Working through a minibinder for a DUF2470 domain, one variant at a time

The surface that the binder covers on this target is built from helices and is chemically mixed. Acidic side chains, several arginines and a few histidines surround a greasy strip of valine, isoleucine, alanine and tyrosine. The target is a DUF2470 domain-containing protein from Actinomycetes, and the chain modelled may be just one domain of it.

Target sequence: MEQEPFTPDVVEAIARHMNDDHAEDSVLIVRALGGQPEATAAVLTGLDADGVDFSVEVEGRTVPVRIPWSRRLTERSQVRVEVVRMYDEARKALGLPPREQNRSH

The binder is an 80-residue minibinder made of helices and very rich in arginine.

Starting binder: SRRRRERRFERILERLDRRFERAERARDLRALRRILRELRRARRRAARSGDHRYAWLFYLLRSMVRDYYRRLARRRRRRQ

The two are predicted to dock like this:
Amino acid sequence: MEQEPFTPDVVEAIARHMNDDHAEDSVLIVRALGGQPEATAAVLTGLDADGVDFSVEVEGRTVPVRIPWSRRLTERSQVRVEVVRMYDEARKALGLPPREQNRSH
Amino acid sequence: SRRRRERRFERILERLDRRFERAERARDLRALRRILRELRRARRRAARSGDHRYAWLFYLLRSMVRDYYRRLARRRRRRQ
């Protein structure tokens, strides 16, 4: 069994991708799940087997926010599953429609 | 059914993730390019069938494979 599922390289790749391409998704997550409903920005700063860390801008301040995963993770593929779960939950909690529906009719 | 489609997508995602790990260890640019094409097709298939969670999962994995591919390709050019 792997004891340390997330190498620094894996963590860096996930953080870079989220911060470069999905920063708005991170804002929704910290608003709905991270207790920062007025957050204006969120930067993913790290993660481990138990959760994900953000640096959040709110009311002109920068505050740290940690959100636990739904369970302890053992493989890096599970981070992607959890991030998508958090995003879906955040949209639901904020009353937003699910991410775009299937367009093949 | 939807559950049957979801299990199929889950298996595809797991296989591609394992292949990515192997291609990463081997620093195999050709394998990475093949994985990128397969992920693009899988994402589109999931999106067309309304399986938006899996479409996002394929998109996210593809983005990570692409980032690694680009970094590896740049590194090799610098060493040449």

On the target, the acids are Asp9, Asp21, Asp25, Asp88 and Glu100, the arginines are Arg16, Arg76, Arg80 and Arg99, and the histidines are His17 and His22. The greasy part includes Val10, Ala13, Ile14, Val83, Val84 and Tyr87. The structures and outcomes below were all computed, not measured: they are what a structure prediction model expects, and real binding may differ. "The template" means the best design so far, and the model could not settle on how the starting one docks.

The first variant carried two swaps, D17Q in helix 1 and R48K in helix 2. Together they were expected to reduce affinity, so the template stayed as it was. The docking was unsettled before and after, so there are no contacts to compare. D17Q removes a negative charge, and against a target surface with several arginines that may have cost some attraction. R48K keeps its positive charge.

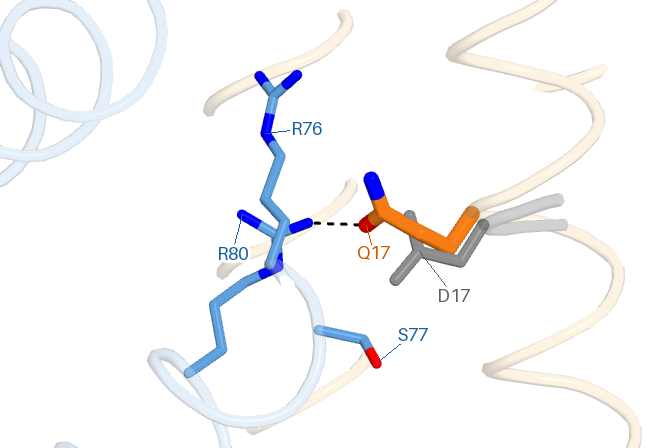
Close-up of D17Q, with the old side chain in gray, the new one in orange and the target's Arg76, Ser77 and Arg80 in blue. Only one of the repeated predictions is pictured each time, with dashes for its possible hydrogen bonds; the text goes by what most predictions agree on, which may be fewer bonds.

Next came E21Q in helix 1 together with R48Y in helix 2. The calculation saw practically no difference from the template, which was kept. One swap gave up a negative charge and the other a positive one, but the docking was still unsettled, so the contacts can't say whether either mattered.

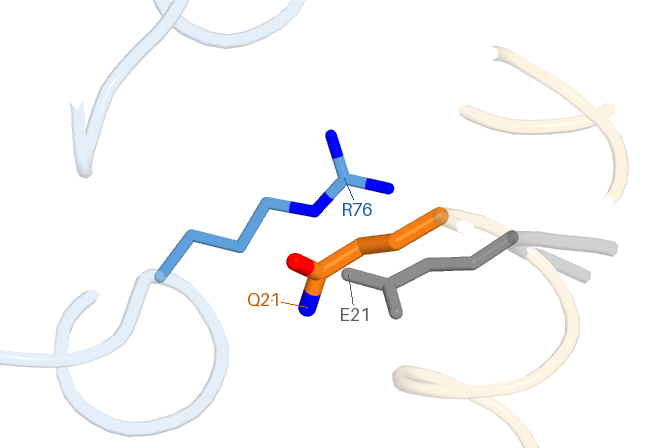
Close-up of E21Q, with the target's Arg76 drawn.

The third variant was a single swap in helix 3, Y59D, which replaced a large aromatic ring with a small acid. It was strongly favored by the calculation and became the new template. The model now settled on a docked arrangement, with the binder's Asp59 resting against the target's His17. What Tyr59 did beforehand can't be read, because the earlier docking was uncertain. A likely reason for the gain is that a compact, negatively charged side chain suits a histidine neighbour better than a bulky ring does. As this swap was made alone, the credit is its own.

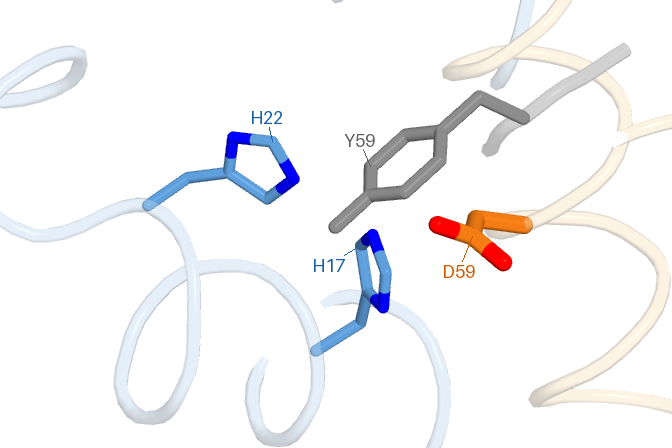
Close-up of Y59D, with the target's His17 and His22 drawn.

With Asp59 in place, the next variant paired H52Y with R62W, both in helix 3. The modelled interaction got stronger, and both swaps were carried forward. In the template, the binder's His52 had lain against the target's Arg99 and Glu100; Tyr52 kept only the Arg99 contact. A tyrosine ring can stack well on an arginine, which may have helped. Position 62 had no lasting contact with the target as either Arg or Trp, but the pair was tested together, so the gain can't be assigned to one swap.

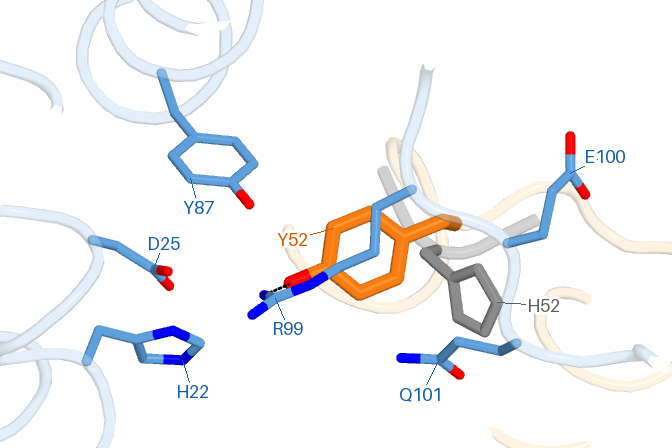
Close-up of H52Y, with the target's His22, Asp25, Tyr87, Arg99, Glu100 and Gln101 drawn.

M64L and R70E, again both in helix 3, were tried together. Computed binding went down sharply, and the template was unchanged. There, Met64 had nestled against the target's Val10, Arg76 and Arg80, while Arg70 had no steady partner. In the variant the docking became uncertain, so no new contacts can be trusted. Leu is close to Met in size and greasiness, and R70E reverses a charge, but the contacts don't show which swap did the damage.

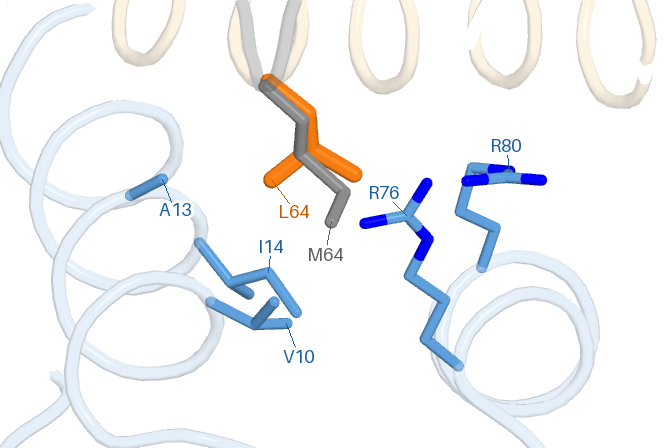
Close-up of M64L, with the target's Val10, Ala13, Ile14, Arg76 and Arg80 drawn.

Another helix 3 pair was Y52L and D67F. It was heavily disfavored by the calculation and was dropped. Leu52 still touched the target's Arg99 and added Gln101, but it had lost the aromatic ring. Asp67 had formed a salt bridge with the target's Arg16; Phe67 lay against Asp9, Glu12 and Ala13 instead. The binder's Trp56 also lost a hydrogen bond to His17. Giving up the charge pair with Arg16 for a greasy ring beside two acids is a plausible cause, though Y52L may share the blame.

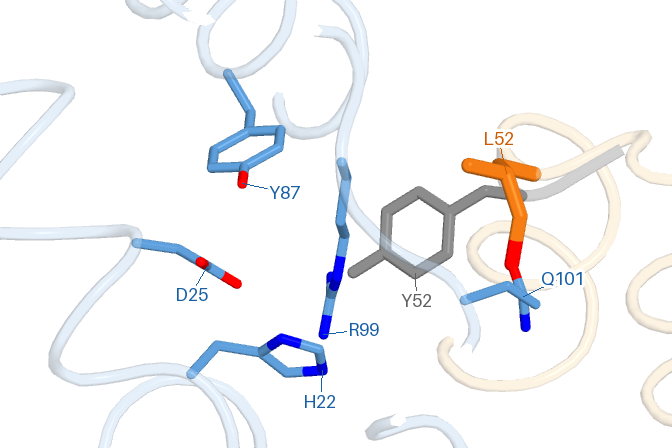
Close-up of Y52L, with the target's His22, Asp25, Tyr87, Arg99 and Gln101 drawn.

Two acids were replaced at once in the following variant: E24L in helix 1 and D67A in helix 3. The modelled interaction became far weaker, and the template held. Glu24 had been in a salt bridge with the target's Arg76, and Asp67 in one with Arg16. Neither Leu nor Ala can form such a bridge, which probably explains why the docking came apart, although the share of each swap is unknown.

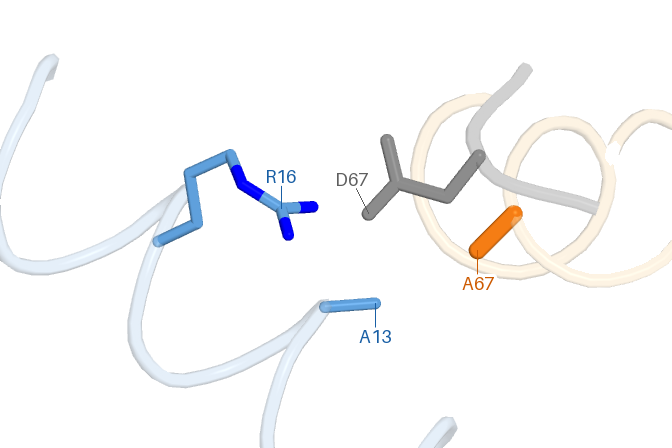
Close-up of D67A, with the target's Ala13 and Arg16 drawn.

Position 24 was changed again, this time as E24R, along with A55D in helix 3. The pair was expected to reduce affinity by a wide margin, so neither swap was kept. In the template Glu24 bridged to the target's Arg76, and Ala55 had no steady contact. The variant's docking was too uncertain to read, but an arginine facing Arg76 would be expected to repel it where Glu had attracted it. A55D can't be ruled out as a contributor.

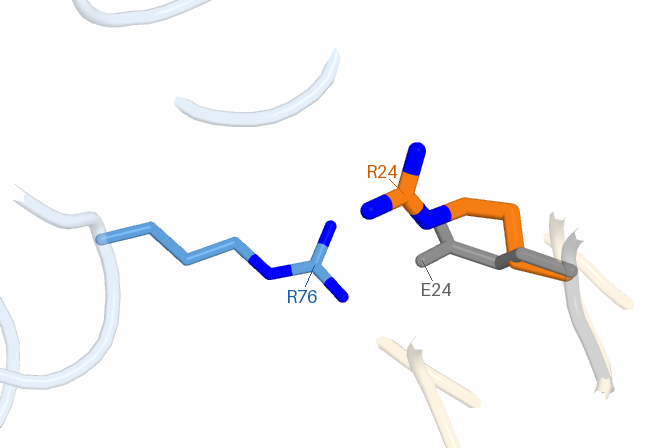
Close-up of E24R, with the variant laid onto the earlier design's pose and the target's Arg76 drawn.

Y52F and S63G, both in helix 3, made up the next variant. Computed binding hardly moved, and the template was retained. The contacts did move, as the binder settled in a slightly different position. Phe52 only grazed the target's Arg99, and Gly63 lost Ser63's hydrogen bond to His17. Trp56 gave up its hydrogen bond to His17 and its contact with Met18, and Leu60 came away from His17. In exchange, Asp59 gained hydrogen bonds to His17, through both its backbone and its side chain, and another to His22. These gains and losses may roughly cancel.

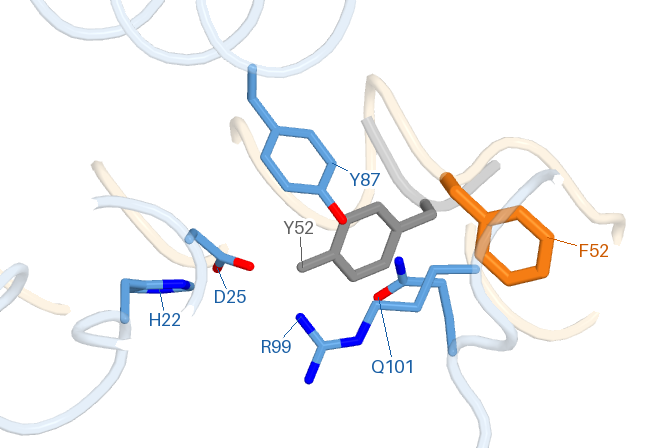
Close-up of Y52F, with the target's His22, Asp25, Tyr87, Arg99 and Gln101 drawn.

D17E in helix 1 was then combined with L60N in helix 3. This was strongly disfavored by the calculation, and the template stood. Asp17 had formed a salt bridge with the target's Arg80, and Leu60 had lain against His17 and Arg80. Afterwards the docking was no longer clear. Glu keeps the charge but is longer, while Asn puts a polar group where a greasy one had been. Either change could have hurt, and the pair doesn't separate them.

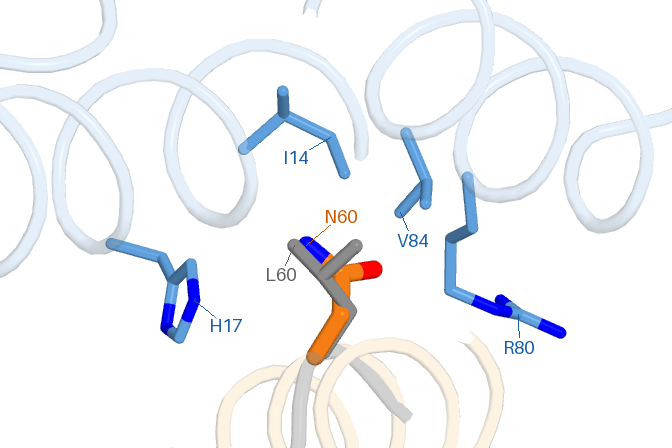
Close-up of L60N, with the variant laid onto the earlier design's pose and the target's Ile14, His17, Arg80 and Val84 drawn.

S63G came back in the next variant, now beside M64L. Affinity was expected to improve, and both swaps joined the template. Leu64 kept the target's Val10 and Arg76 but let go of Arg80. Gly63 again gave up Ser63's bond to His17, and the exchange seen with Y52F and S63G recurred: Asp59 gained its hydrogen bonds to His17 and His22, while Trp56 and Leu60 lost contacts with His17 and Met18. S63G is common to both variants, so removing the Ser side chain may be what lets Asp59 engage. Even so, the gain belongs to the pair.

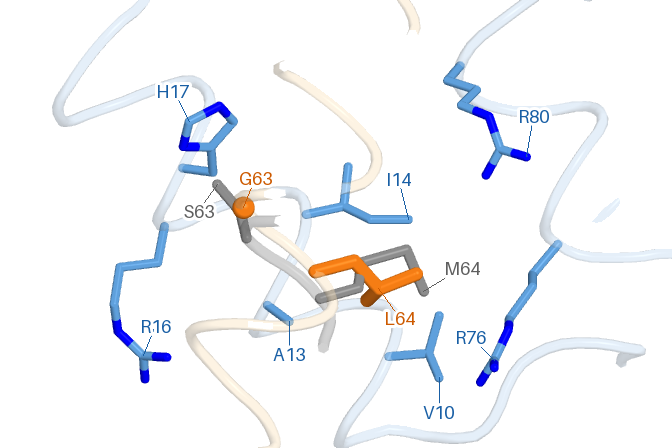
Close-up of M64L and S63G, with the target's Val10, Ala13, Ile14, Arg16, His17, Arg76 and Arg80 drawn.

R43N in helix 2 and R71K in helix 3 were tested on that new template. The modelled interaction got weaker, and neither was adopted. Position 43 had no steady contact before or after. Arg71 had touched and bridged to the target's Asp9 while sitting uncomfortably near Arg16; Lys71 kept the bridge, added one to Glu12 and stayed near Arg16. On paper that looks no poorer, so the contacts don't explain the drop.

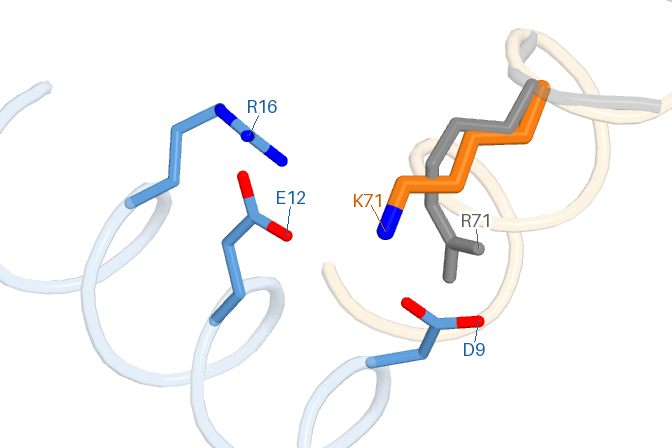
Close-up of R71K, with the target's Asp9, Glu12 and Arg16 drawn.

The following variant joined W56M and R70E in helix 3. It was favored by the calculation, and both swaps were carried forward. Trp56 had formed a hydrogen bond with the target's His22 and touched His22, Asp25, Val84 and Tyr87. Met56 held only Val84 and Tyr87, while the binder's Leu60 picked up His22. Met is slimmer than Trp, which may have made room for Leu60. Position 70 touched nothing steadily either way, so its part in the gain is unresolved.

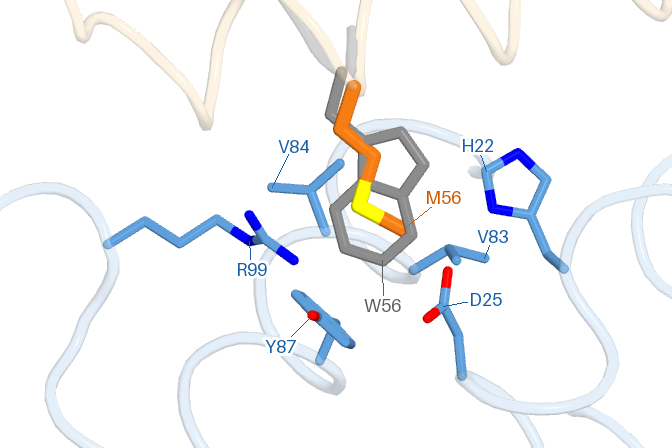
Close-up of W56M, with the target's His22, Asp25, Val83, Val84, Tyr87 and Arg99 drawn.

R5Q in helix 1 and G63L in helix 3 came next. Computed binding fell a long way, and the template was left alone. Arg5 had no steady contact, and Gly63 had only skimmed the target's His17. With the swaps, the docking was lost. Leu is much larger than Gly, so crowding at this close spot is the likelier cause, though R5Q was not tested apart.

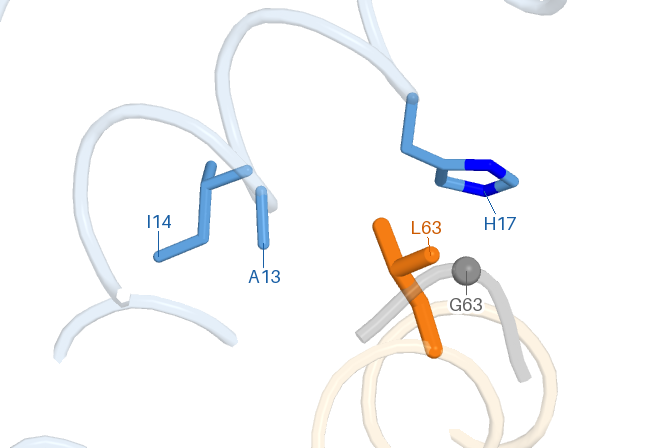
Close-up of G63L, with the target's Ala13, Ile14 and His17 drawn.

Two neighbouring leucines in helix 3 were then changed as L60I and L61K. The pair was expected to weaken affinity greatly, and the template remained. Ile60 kept the target's Arg80 and Val83 but exchanged His22 for Met18. Met56 took up the His22 contact, and Leu64 lost Arg76. Leu61 had rested against Arg80; Lys61 still did, but brought a second positive charge close to it. That repulsion is a reasonable explanation, with L60I possibly adding to it.

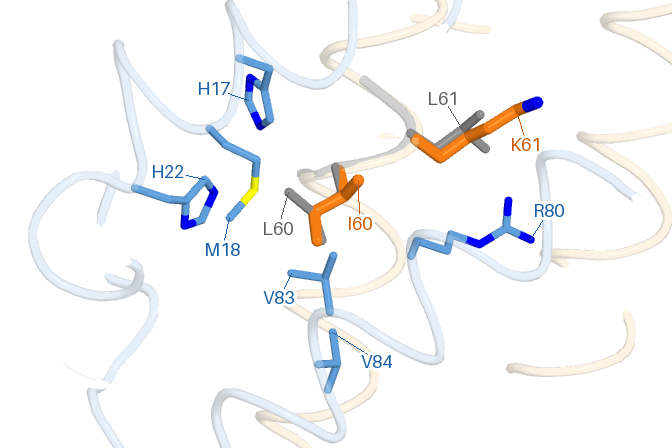
Close-up of L60I and L61K, with the target's His17, Met18, His22, Arg80, Val83 and Val84 drawn.

F20E in helix 1 and L61W in helix 3 formed another pair. The calculation disfavored it strongly, and it was set aside. Phe20 had lain against the target's Arg76; Glu20 made a salt bridge to it instead. Trp61 still touched Arg80, while Leu60 traded His22 for Met18 and Leu64 traded Arg76 for Ile14. Since Glu24 already paired with Arg76 in the template, a second acid there may have added too little to repay the lost aromatic contact. The bulkier Trp61 may also have played a part.

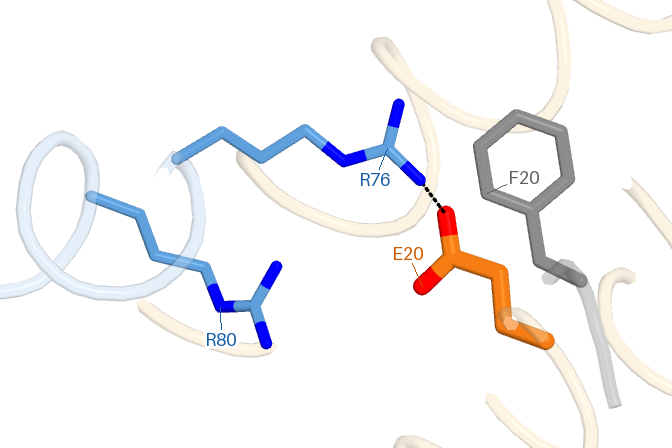
Close-up of F20E, with the target's Arg76 and Arg80 drawn.

R71S was made alone, in helix 3. Computed binding stayed about level, and the template kept its Arg71. Ser71 lost both the contact and the salt bridge with the target's Asp9, but it also removed a positive charge from near Arg16. Those two effects may balance.

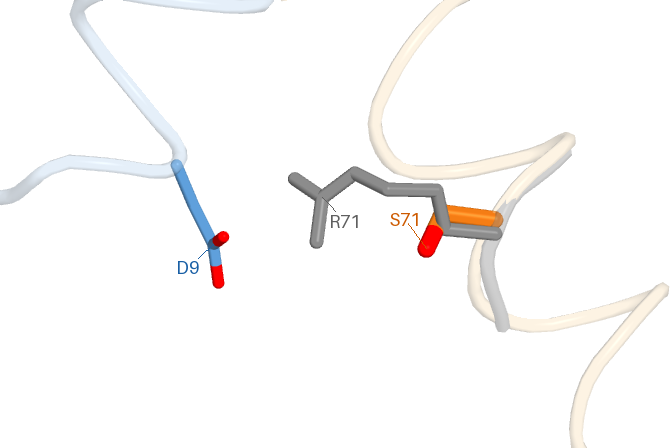
Close-up of R71S, with the target's Asp9 drawn.

R48Y in helix 2 and L60Y in helix 3 were tried together. They were expected to reduce affinity, and the template was kept. Position 48 had no steady contact in either form. Leu60 had touched the target's His22, Arg80 and Val83; Tyr60 reached those and also His17, Met18 and Val84. More contact did not mean a better prediction, perhaps because Tyr is bulkier and more polar than this spot prefers.

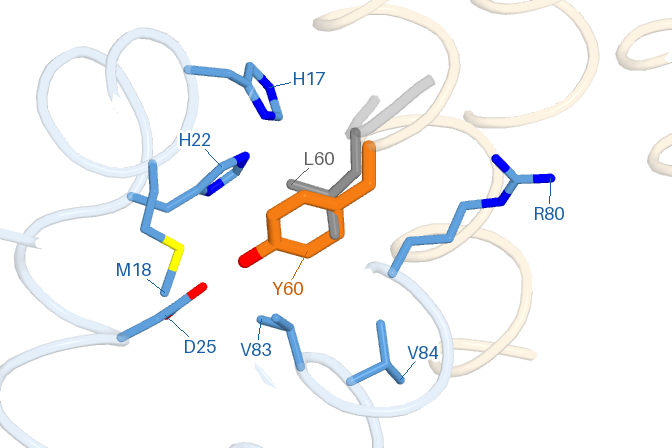
Close-up of L60Y, with the target's His17, Met18, His22, Asp25, Arg80, Val83 and Val84 drawn.

That was the last variant, so the overall best is the template that had taken in W56M and R70E. It carries Y59D, H52Y, R62W, S63G, M64L, W56M and R70E, and it is predicted to bind far better than the starting design, with a docking the model is now confident about.

Final binder: SRRRRERRFERILERLDRRFERAERARDLRALRRILRELRRARRRAARSGDYRYAMLFDLLWGLVRDYYERLARRRRRRQ

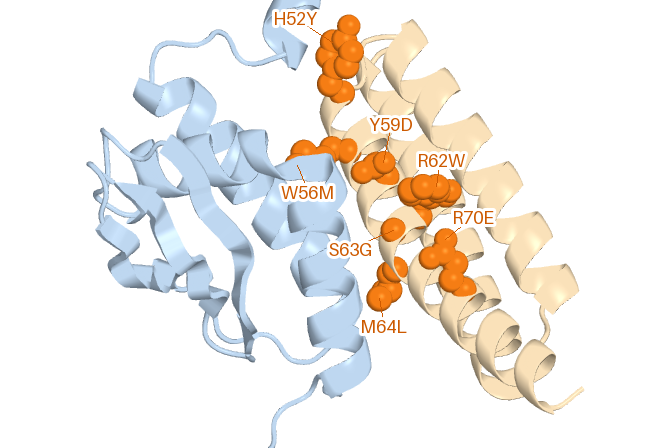
The whole final complex, with the target in pale blue, the binder in pale orange and the side chains that differ from the start as orange spheres.

What the predictions favor for this target is a helix 3 that carries most of the interface, backed by a few helix 1 side chains. Position 59 wants a small acid beside His17 and His22, the clearest lesson here because Y59D was tested alone. Acids also look right at 17, 24 and 67, facing Arg80, Arg76 and Arg16; every replacement tried there lost ground, even Glu for Asp17, though always with a partner swap. Leu is the best choice seen at 60 and 61, and Phe at 20, with the same caveat. Position 56 seems to prefer slim, greasy Met to Trp, and 64 accepts Leu, while 52 seems to favor an aromatic over Leu. Position 63 should stay small: Gly did well and Leu came with a collapse. Position 71 is forgiving, since Ser did as well as Arg. Leu57, against Arg80, Val81 and Val84, and Arg66, bridged to Asp21, also contribute contacts but were never varied. The things to avoid are added positive charge near Arg76 and Arg80, polar groups in place of the leucines, and bulk at 63.